The antibody Fv covered a surface of Shufflon protein B from Salmonella enterica made of several β-strands and their adjoining loops. Small side chains lined much of the strand surface, with aromatic residues exposed nearby. The heavy chain's CDR-H3 ran along one strand, and the light chain met a tyrosine and the loops around it.

Target sequence: MCQSGIWQNVGAGNIQVVSVTAEAWRFPSTTAWCPAGKKVTGGGANCFTPGGSIWLVHSTPAGDNGWVATCDTTQNQYATIIVHALCL

Starting design: VH: EVQLLESGGGVVQPGGSLRLSCAASGFTFSAHFMNWVRQAPGRGLEWVSAITPGGDNTYYADSVKGRFTISRDNSKNTLYLQMNSLRAEDTAVYYCAKPYQIIKIPDQVHVETYWGQGTLVTVSS VL: DIVMTQSPLSLPVTPGEPASISCRSSQSLLNSNGKYLVDWYLQKPGQSPQLLIYLHSARASGVPDRFSGSGSGTDFTLKISRVEAEDVGVYYCMQTMDSNITFGQGTRLEIK

Computed backbone of the complex, before any changes:
Amino acid sequence: MCQSGIWQNVGAGNIQVVSVTAEAWRFPSTTAWCPAGKKVTGGGANCFTPGGSIWLVHSTPAGDNGWVATCDTTQNQYATIIVHALCL
Amino acid sequence: EVQLLESGGGVVQPGGSLRLSCAASGFTFSAHFMNWVRQAPGRGLEWVSAITPGGDNTYYADSVKGRFTISRDNSKNTLYLQMNSLRAEDTAVYYCAKPYQIIKIPDQVHVETYWGQGTLVTVSS
Amino acid sequence: DIVMTQSPLSLPVTPGEPASISCRSSQSLLNSNGKYLVDWYLQKPGQSPQLLIYLHSARASGVPDRFSGSGSGTDFTLKISRVEAEDVGVYYCMQTMDSNITFGQGTRLEIK
């Protein structure tokens, strides 16, 4: 949007990404919380375990200021999740 | 803060039934594997039962199979243990427990685990 | 079920001296990630159990460095380099190789 010859930012130009890692037996799960005063606008997670199948089984907003997710290895092994919250 | 608050313990006769509850707060309950662990007076810890985050799979110690049923209501953040056909050897403090996780944020490592304070079940004739 | 066997079951210790607790499992606790899935808990008198050592050798948050865990295969050890009065309680090893979790019988550490 241009007003008086000056362009104004009308998008997501100041998104802050917050990331939290959790390790656990079979079901790693954690929440990435936005800093005070910011709201969550999106999120995601990365699930991994060496040498095995792994599924993302839960990925949702945590209230209006965080992102929570859970992986499942489907087997008796340790796994890691990285949860990302996109905060604005 | 994370809290796990057990309730529903009491005195019951052999063959009787009790339902234990564990109210959870301070974390996303529906995302976590949950356990029941018991401890008879003057004795060691004994794992009793476990349930997956969605409630799709349940696991039982041999000593309670067929008599105890674990369940959860994720809309109420509550874990349950239905105990039927109770025996004297079921007398114990029953703990609700959340398994530990290793939380890593840049330059910090934090290990989270939580146990409730327990609820006493006494089976006596 | 995986059987966890602790020794000794009773451990009287003079303050300032070392203590060692053994835990043996009925099968290997090495998982496919190359991690040993054995944890150690302390239950102080009148309290719920608290985590001391996870993944056989890593100290939980706030646990003093006089506590150490070691071992491999089926044989695991918890050591206290210098026992203090606050260390009194029952120590349990626990395995998480299977969804059916099992504990050792417990080792009661006492000040003599």
């Amino acid at each position: 949007m241009c007003q008086s010859g000056i362009w104004q930012n009308v998008g997501a130009g100041n998104i802050q990404v917050v990331s939290v890692t959790a390790e656990a037996w079979r079901f790693p799960s954690t929440t990435a919380w936005c800093p005070a005063g910011k709201k969550v606008t999106g999120g995601g997670a990365n699930c991994f375990t060496p040498g095995g199948s792994i599924w993302l089984v839960h990925s949702t907003p945590a209230g209006d200021n965080g992102w929570v997710a859970t992986c499942d290895t489907t087997q008796n092994q340790y796994a890691t999740i990285i949860v990302h919250a996109l905060c604005l | 803060e994370v809290q796990l608050l057990e309730s529903g313990g009491g005195v019951v006769q052999p063959g009787g039934s009790l339902r234990l509850s564990c109210a959870a707060s301070g974390f996303t309950f529906s995302a976590h594997f949950m356990n029941w662990v018991r401890q008879a007076p003057g004795r060691g810890l004994e794992w009793v039962s476990a349930i997956t985050p969605g409630g799709d799979n349940t696991y039982y110690a041999d000593s309670v199979k067929g008599r105890f049923t674990i369940s959860r209501d994720n809309s109420k953040n509550t874990l349950y243990l239905q105990m039927n056909s109770l025996r004297a050897e079921d007398t114990a403090v029953y703990y609700c427990a959340k398994p530990y996780q290793i939380i890593k944020i840049p330059d910090q490592v934090h290990v989270e685990t939580y146990w409730g304070q327990g609820t006493l079940v006494t089976v006596s004739s | 079920d995986i059987v966890m066997t602790q020794s000794p079951l009773s451990l009287p210790v003079t303050p300032g001296e070392p203590a060692s607790i053994s835990c043996r499992s009925s099968q290997s606790l090495l998982n496919s990630n190359g991690k040993y899935l054995v944890d150690w808990y302390l239950q102080k008198p009148g309290q719920s159990p608290q985590l001391l050592i996870y993944l056989h050798s890593a100290r939980a948050s706030g646990v003093p460095d006089r506590f150490s865990g070691s071992g491999s295969g089926t044989d695991f050890t918890l050591k206290i380099s210098r026992v203090e009065a606050e260390d009194v309680g029952v120590y349990y090893c626990m395995q998480t190789m299977d969804s059916n979790i099992t504990f050792g019988q417990g080792t009661r550490l006492e000040i003599k």

Binder residues carry the prefix H: or L: and are numbered sequentially along each chain, rather than by an antibody scheme; residues without a prefix are the target's. All structures and binding effects here came from calculation, not experiment. Each trial was compared with the reference, the best design up to that point, beginning with the starting design.

## Trial 1: H:102

Changing I to L at position H:102 was predicted to weaken binding, and the mutation was dropped. This CDR-H3 isoleucine had lain against E23, the two joined by a main-chain hydrogen bond. The leucine variant could not be placed reliably on the target. β-branched residues favor an extended backbone, so leucine may have supported the strand pairing less well.

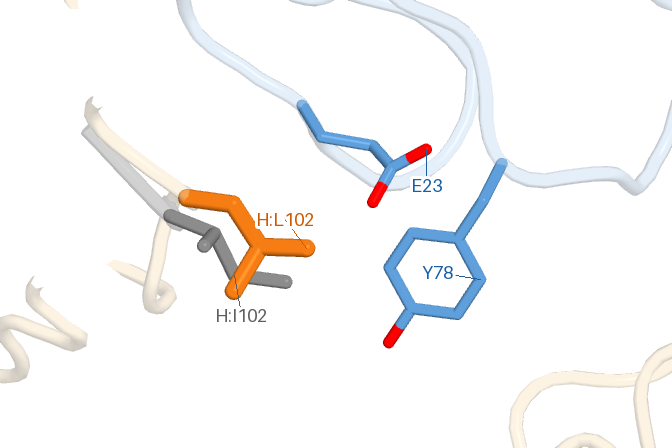
I to L at H:102 beside E23 and Y78, with the old side chain gray, the new one orange and target residues blue. Only one of the repeated predictions is pictured each time, with dashes for its possible hydrogen bonds; the text goes by what most predictions agree on, which may be fewer bonds.

## Trial 2: H:103

The mutation I to A at position H:103 ranked worse and was not kept. The isoleucine had rested on A22, and the variant's binding pose was uncertain. With so small a partner on the target, the binder probably had to supply the hydrophobic bulk.

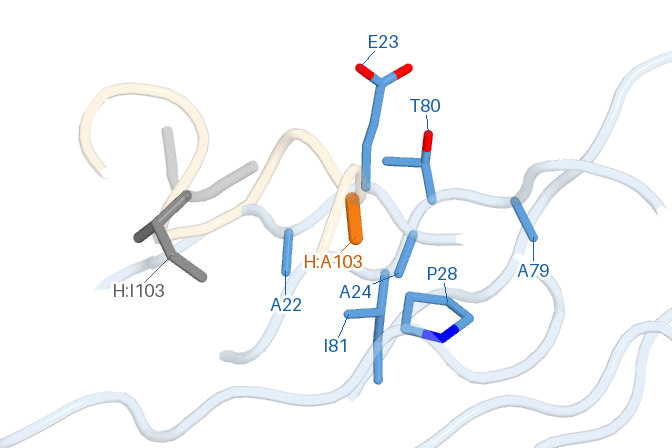
I to A at H:103, overlaid on the reference pose, near A22, E23, A24 and P28.

## Trial 3: H:30, L:35 and L:37

Together, S to D at position H:30, K to L at L:35 and L to T at L:37 were predicted to be deleterious, leaving the reference unchanged. H:S30 had only grazed the target's H58, whereas both CDR-L1 residues had pressed against Y78. Disturbed packing around that tyrosine was a plausible cause, but there was no dependable pose, and no single mutation could be blamed.

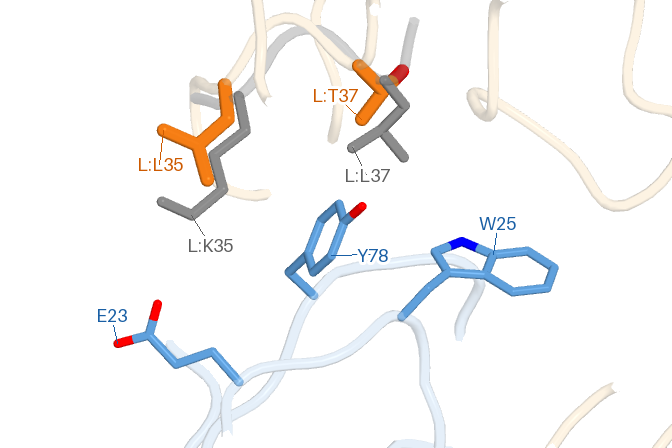
K to L at L:35 and L to T at L:37, with E23, W25 and Y78.

## Trial 4: H:28

Replacing T with I at position H:28 was predicted to strengthen binding, and this became the reference. The CDR-H1 threonine had touched V68; isoleucine kept that contact and reached A62 too. The backbone of nearby H:A31 also gained hydrogen bonds to S29 and T70. A larger nonpolar side chain seemed to suit this hydrophobic patch and may have settled the loop.

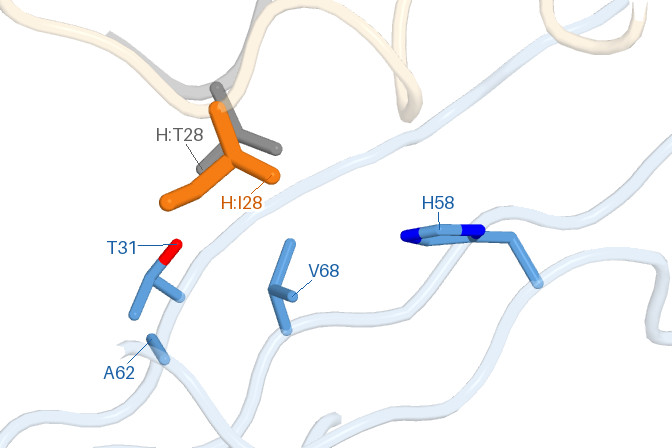
T to I at H:28 among T31, H58, A62 and V68.

## Trial 5: L:33

With N to T at position L:33, the design ranked worse and was set aside. The CDR-L1 asparagine had contacted P50 and Y78 and hydrogen-bonded to the Y78 backbone. Threonine retained only P50, presumably because its hydroxyl could not reach as far as the amide.

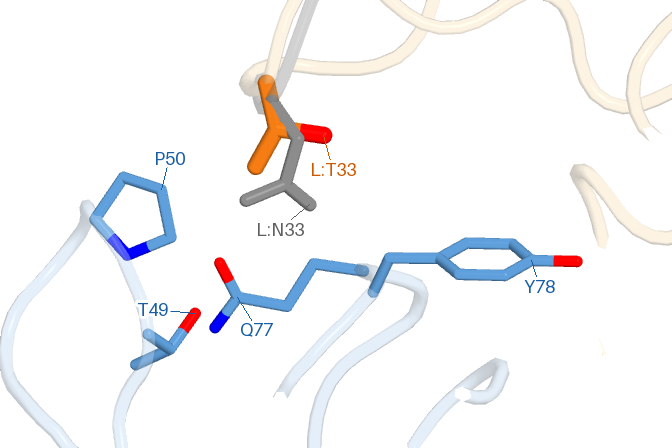
N to T at L:33 near T49, P50, Q77 and Y78.

## Trial 6: H:100 and L:101

Combining Y to H at position H:100 with I to F at L:101 was predicted to strengthen binding greatly, and both were carried forward. Histidine preserved the tyrosine's hydrogen bond to Y78. In CDR-L3, the isoleucine had made no consistent contact, but phenylalanine met W25. H:Q101 gained A24 while losing F27 and P28, and L:N33 found a hydrogen bond to Q77. The new aromatic contact was an attractive explanation, although neither mutation was tested alone.

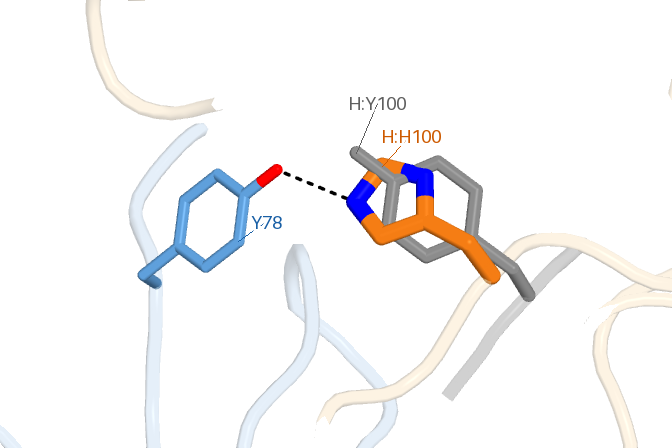
Y to H at H:100 beside Y78.

## Trial 7: H:101

The change of Q to V at position H:101 was predicted to be neutral, so glutamine stayed. It had lain against A24 and S29 and hydrogen-bonded to the S29 backbone. Valine merely brushed this area, and H:I105 lost V20. Meanwhile H:I102 regained packing on E23 and H:K104 formed a salt bridge with it, which may have offset the losses.

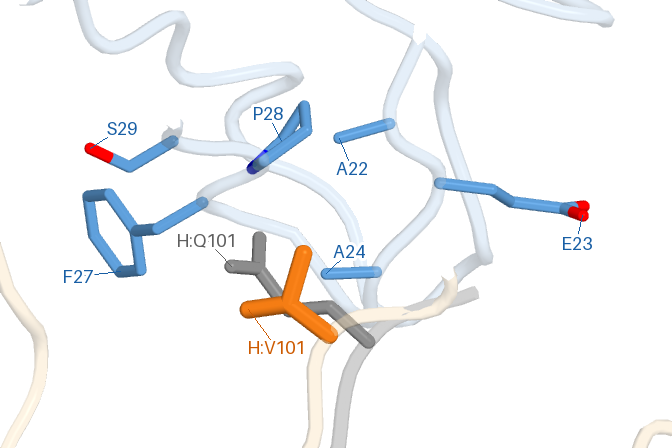
Q to V at H:101 among A22, E23, A24, F27, P28 and S29.

## Trial 8: H:52

Substituting I for T at position H:52 ranked about the same and was not adopted. Both side chains sat against F27 from CDR-H2. Either β-branched residue apparently served, and the extra hydrophobicity found no new partner.

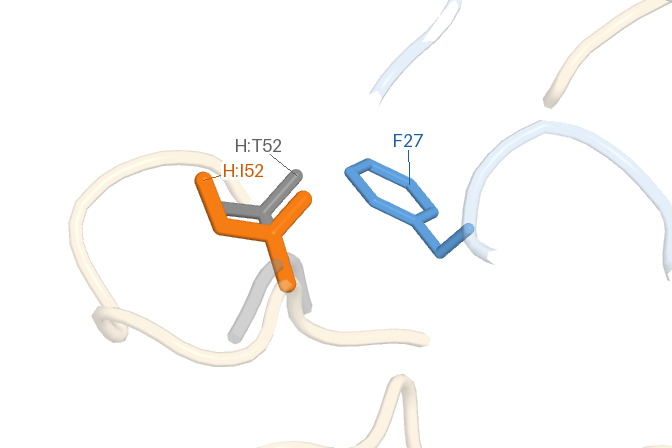
T to I at H:52 against F27.

## Trial 9: H:101

The mutation Q to L at position H:101 was predicted to weaken binding sharply and was discarded. Leucine contacted A22 and S29 but gave up A24 and the hydrogen bond to S29. As with valine, H:I102 and H:K104 engaged E23 and H:I105 left V20. This time, however, H:I103 also lost A22, and L:D39 lost a hydrogen bond to Y78. Since valine had been tolerated, the missing amide could not be the whole explanation; leucine's longer, forked shape probably displaced its neighbors.

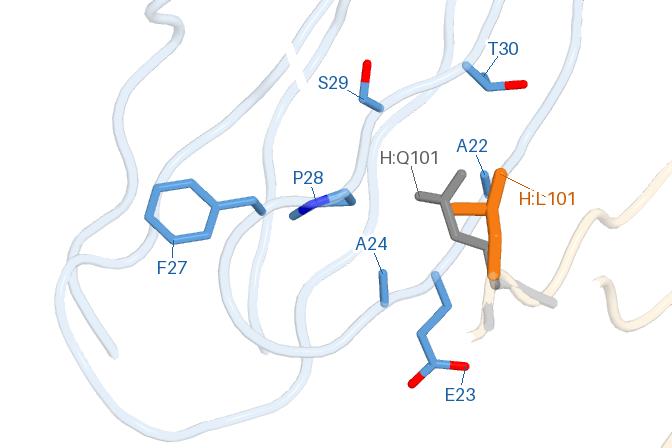
Q to L at H:101 near A22, E23, A24, P28, S29 and T30.

## Trial 10: H:103 and H:104

Pairing I to L at position H:103 with K to R at H:104 ranked far worse, and the reference stood. Leucine still touched A22. Arginine kept the lysine's packing and main-chain hydrogen bond with T21 and added a salt bridge to E23, while H:Q101 lost its packing against S29. These modest shifts did not explain so large a drop, nor show which mutation caused it.

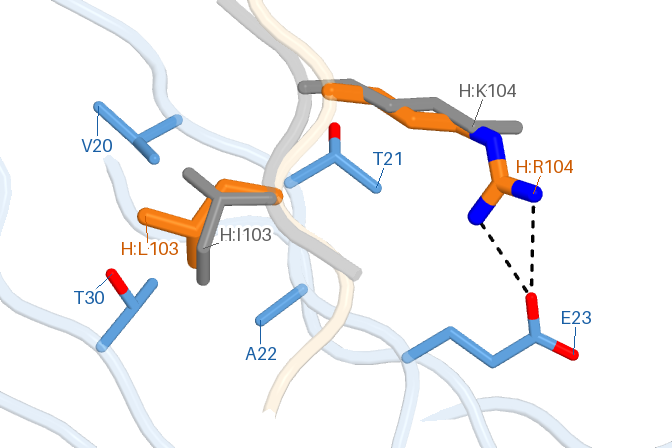
I to L at H:103 and K to R at H:104, along V20, T21, A22 and E23.

## Trial 11: L:37

On its own, L to T at position L:37 was predicted to be deleterious and was rejected. Leucine had packed against N76 and Y78, while the shorter, more polar threonine kept no lasting contact. A salt bridge from H:K104 to E23 appeared but did not make up the difference. The result suggested that Y78 needed a nonpolar neighbor with enough reach, and that this mutation may have contributed to the outcome of trial 3.

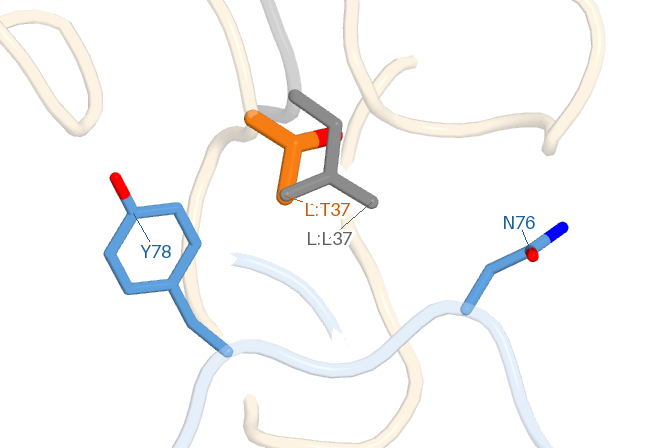
L to T at L:37 beside N76 and Y78.

## Trial 12: H:105

Exchanging I for Q at position H:105 ranked better and gave a new reference. Isoleucine had rested on V20, which glutamine only skimmed. The gains lay elsewhere: H:Q101 recovered P28 and its hydrogen bond to the F27 backbone, and H:A31 contacted the target's H58. Easing the packing at this end of the strand may have let the rest of the loop seat better.

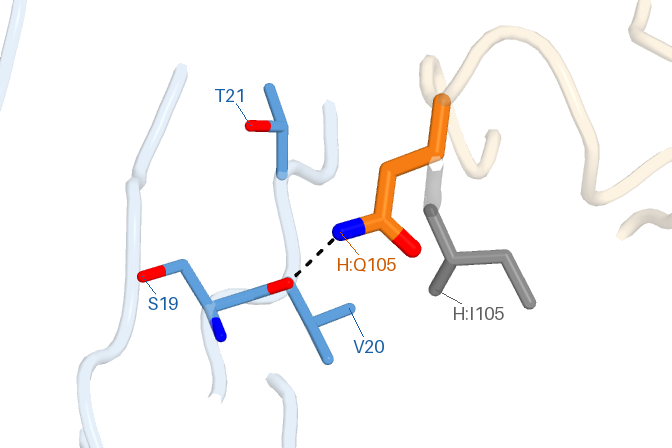
I to Q at H:105 near S19, V20 and T21.

## Trial 13: H:31, H:103 and L:96

A variant with A to I at position H:31, I to A at H:103 and T to R at L:96 was predicted to be strongly deleterious and went no further. In the reference, H:A31 sat against the target's H58 with its backbone bonded to S29 and T70, H:I103 lightly touched the area around A22, and L:T96 met W25 through packing and a backbone hydrogen bond. No trustworthy pose emerged. Alanine at H:103 had already ranked worse alone, and crowding by the two larger residues may have added to the cost.

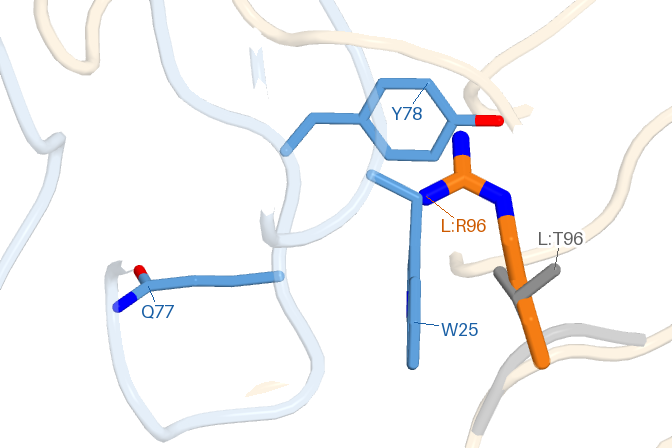
T to R at L:96, overlaid on the reference pose, near W25, Q77 and Y78.

## Trial 14: H:33, L:96 and L:99

Introducing F to E at position H:33, T to F at L:96 and S to T at L:99 was predicted to weaken binding, so the reference was retained. Glutamate still touched W25 and F27, but put a charge where a ring had lain against aromatic residues, a likely penalty. L:F96 kept the W25 contacts and added Y78, while L:T99 traded serine's hydrogen bond to N76 for contact with W25. The heavy chain also lost contacts with the target's A62, H58 and F27 backbone. The individual effects could not be separated.

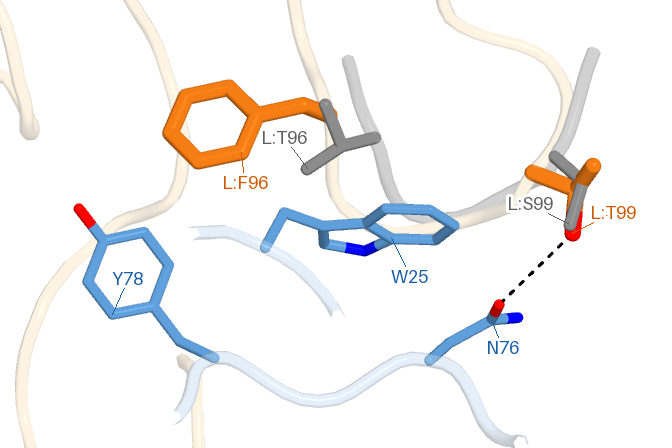
T to F at L:96 and S to T at L:99, with W25, N76 and Y78.

## Trial 15: H:54, H:102 and L:96

The set of G to N at position H:54, I to V at H:102 and T to F at L:96 was predicted to be beneficial and became the reference. Position H:54 made no stable contact before or after. Valine, β-branched like isoleucine, kept the main-chain bond to E23 but shed the packing against E23 and Y78. L:F96 again spanned W25 and Y78, and L:N31 engaged Y78 by packing and a hydrogen bond to its backbone, although CDR-H1 lost some contacts. The smaller valine may have made room for phenylalanine beside Y78, but the gain could only be credited to the set.

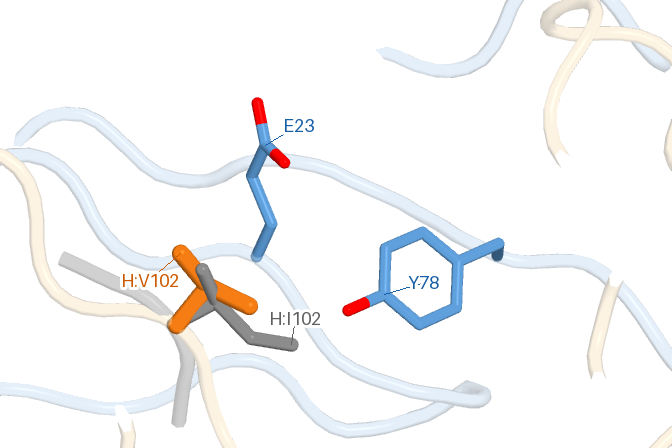
I to V at H:102 beside E23 and Y78.

## Trial 16: H:53, H:113 and L:97

With P to A at position H:53, T to D at H:113 and M to L at L:97, the design ranked worse and was not retained. Alanine lost the proline's contact with F27, and H:113 remained without a regular partner. Where methionine had grazed W25 and N76, leucine made a backbone hydrogen bond to W25, and CDR-H1 gained contacts with S29, W33 and T70. Uncovering F27 may have outweighed these additions, though that mutation was not isolated.

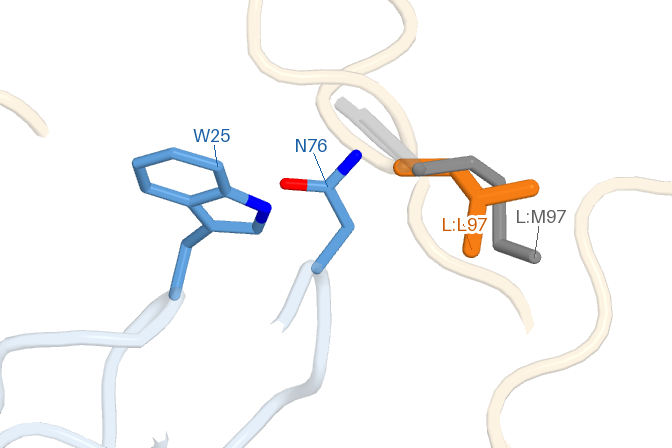
M to L at L:97 near W25 and N76.

## The resulting design and the target's preferences

The best design came from trial 15. It ranked far better than the start and had a confidently predicted interface. It carried H:I28, H:N54, H:H100, H:V102, H:Q105, L:F96 and L:F101.

Final design: VH: EVQLLESGGGVVQPGGSLRLSCAASGFIFSAHFMNWVRQAPGRGLEWVSAITPNGDNTYYADSVKGRFTISRDNSKNTLYLQMNSLRAEDTAVYYCAKPHQVIKQPDQVHVETYWGQGTLVTVSS VL: DIVMTQSPLSLPVTPGEPASISCRSSQSLLNSNGKYLVDWYLQKPGQSPQLLIYLHSARASGVPDRFSGSGSGTDFTLKISRVEAEDVGVYYCMQFMDSNFTFGQGTRLEIK

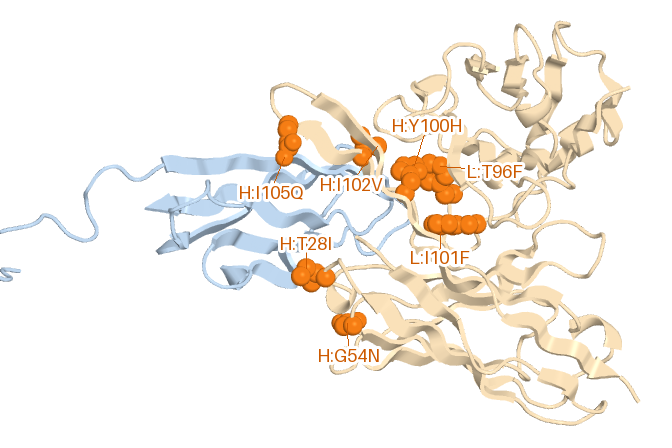
The final complex, with the target pale blue, the binder pale orange and the side chains that differ from the start as orange spheres.

The predictions favored a CDR-H3 paired with the target strand, with H:102 and H:104 bonded through their main chains to E23 and T21. Along it they favored a β-branched residue at H:102, isoleucine at H:103 over A22, glutamine or valine at H:101 and glutamine at H:105. Lysine remained at H:104, though gaining a salt bridge to E23 was no guarantee of a better rank.

Around the target's aromatic residues, the favored designs offered rings and nonpolar packing: H:F33, L:F96 and L:F101 at W25, and H:F33, H:P53 and threonine or isoleucine at H:52 against F27. Y78 took both packing, from L:L37 and L:F96, and hydrogen bonds, from H:H100 and L:N31. Isoleucine suited H:28 beside V68.

The clearest things to avoid were leucine at H:101 or H:102, alanine at H:103, and threonine at L:33 or L:37. A charge at H:33 or L:96, bulk at H:31, alanine at H:53, and leucine at H:103 with arginine at H:104 were also suspect, but appeared only in combinations.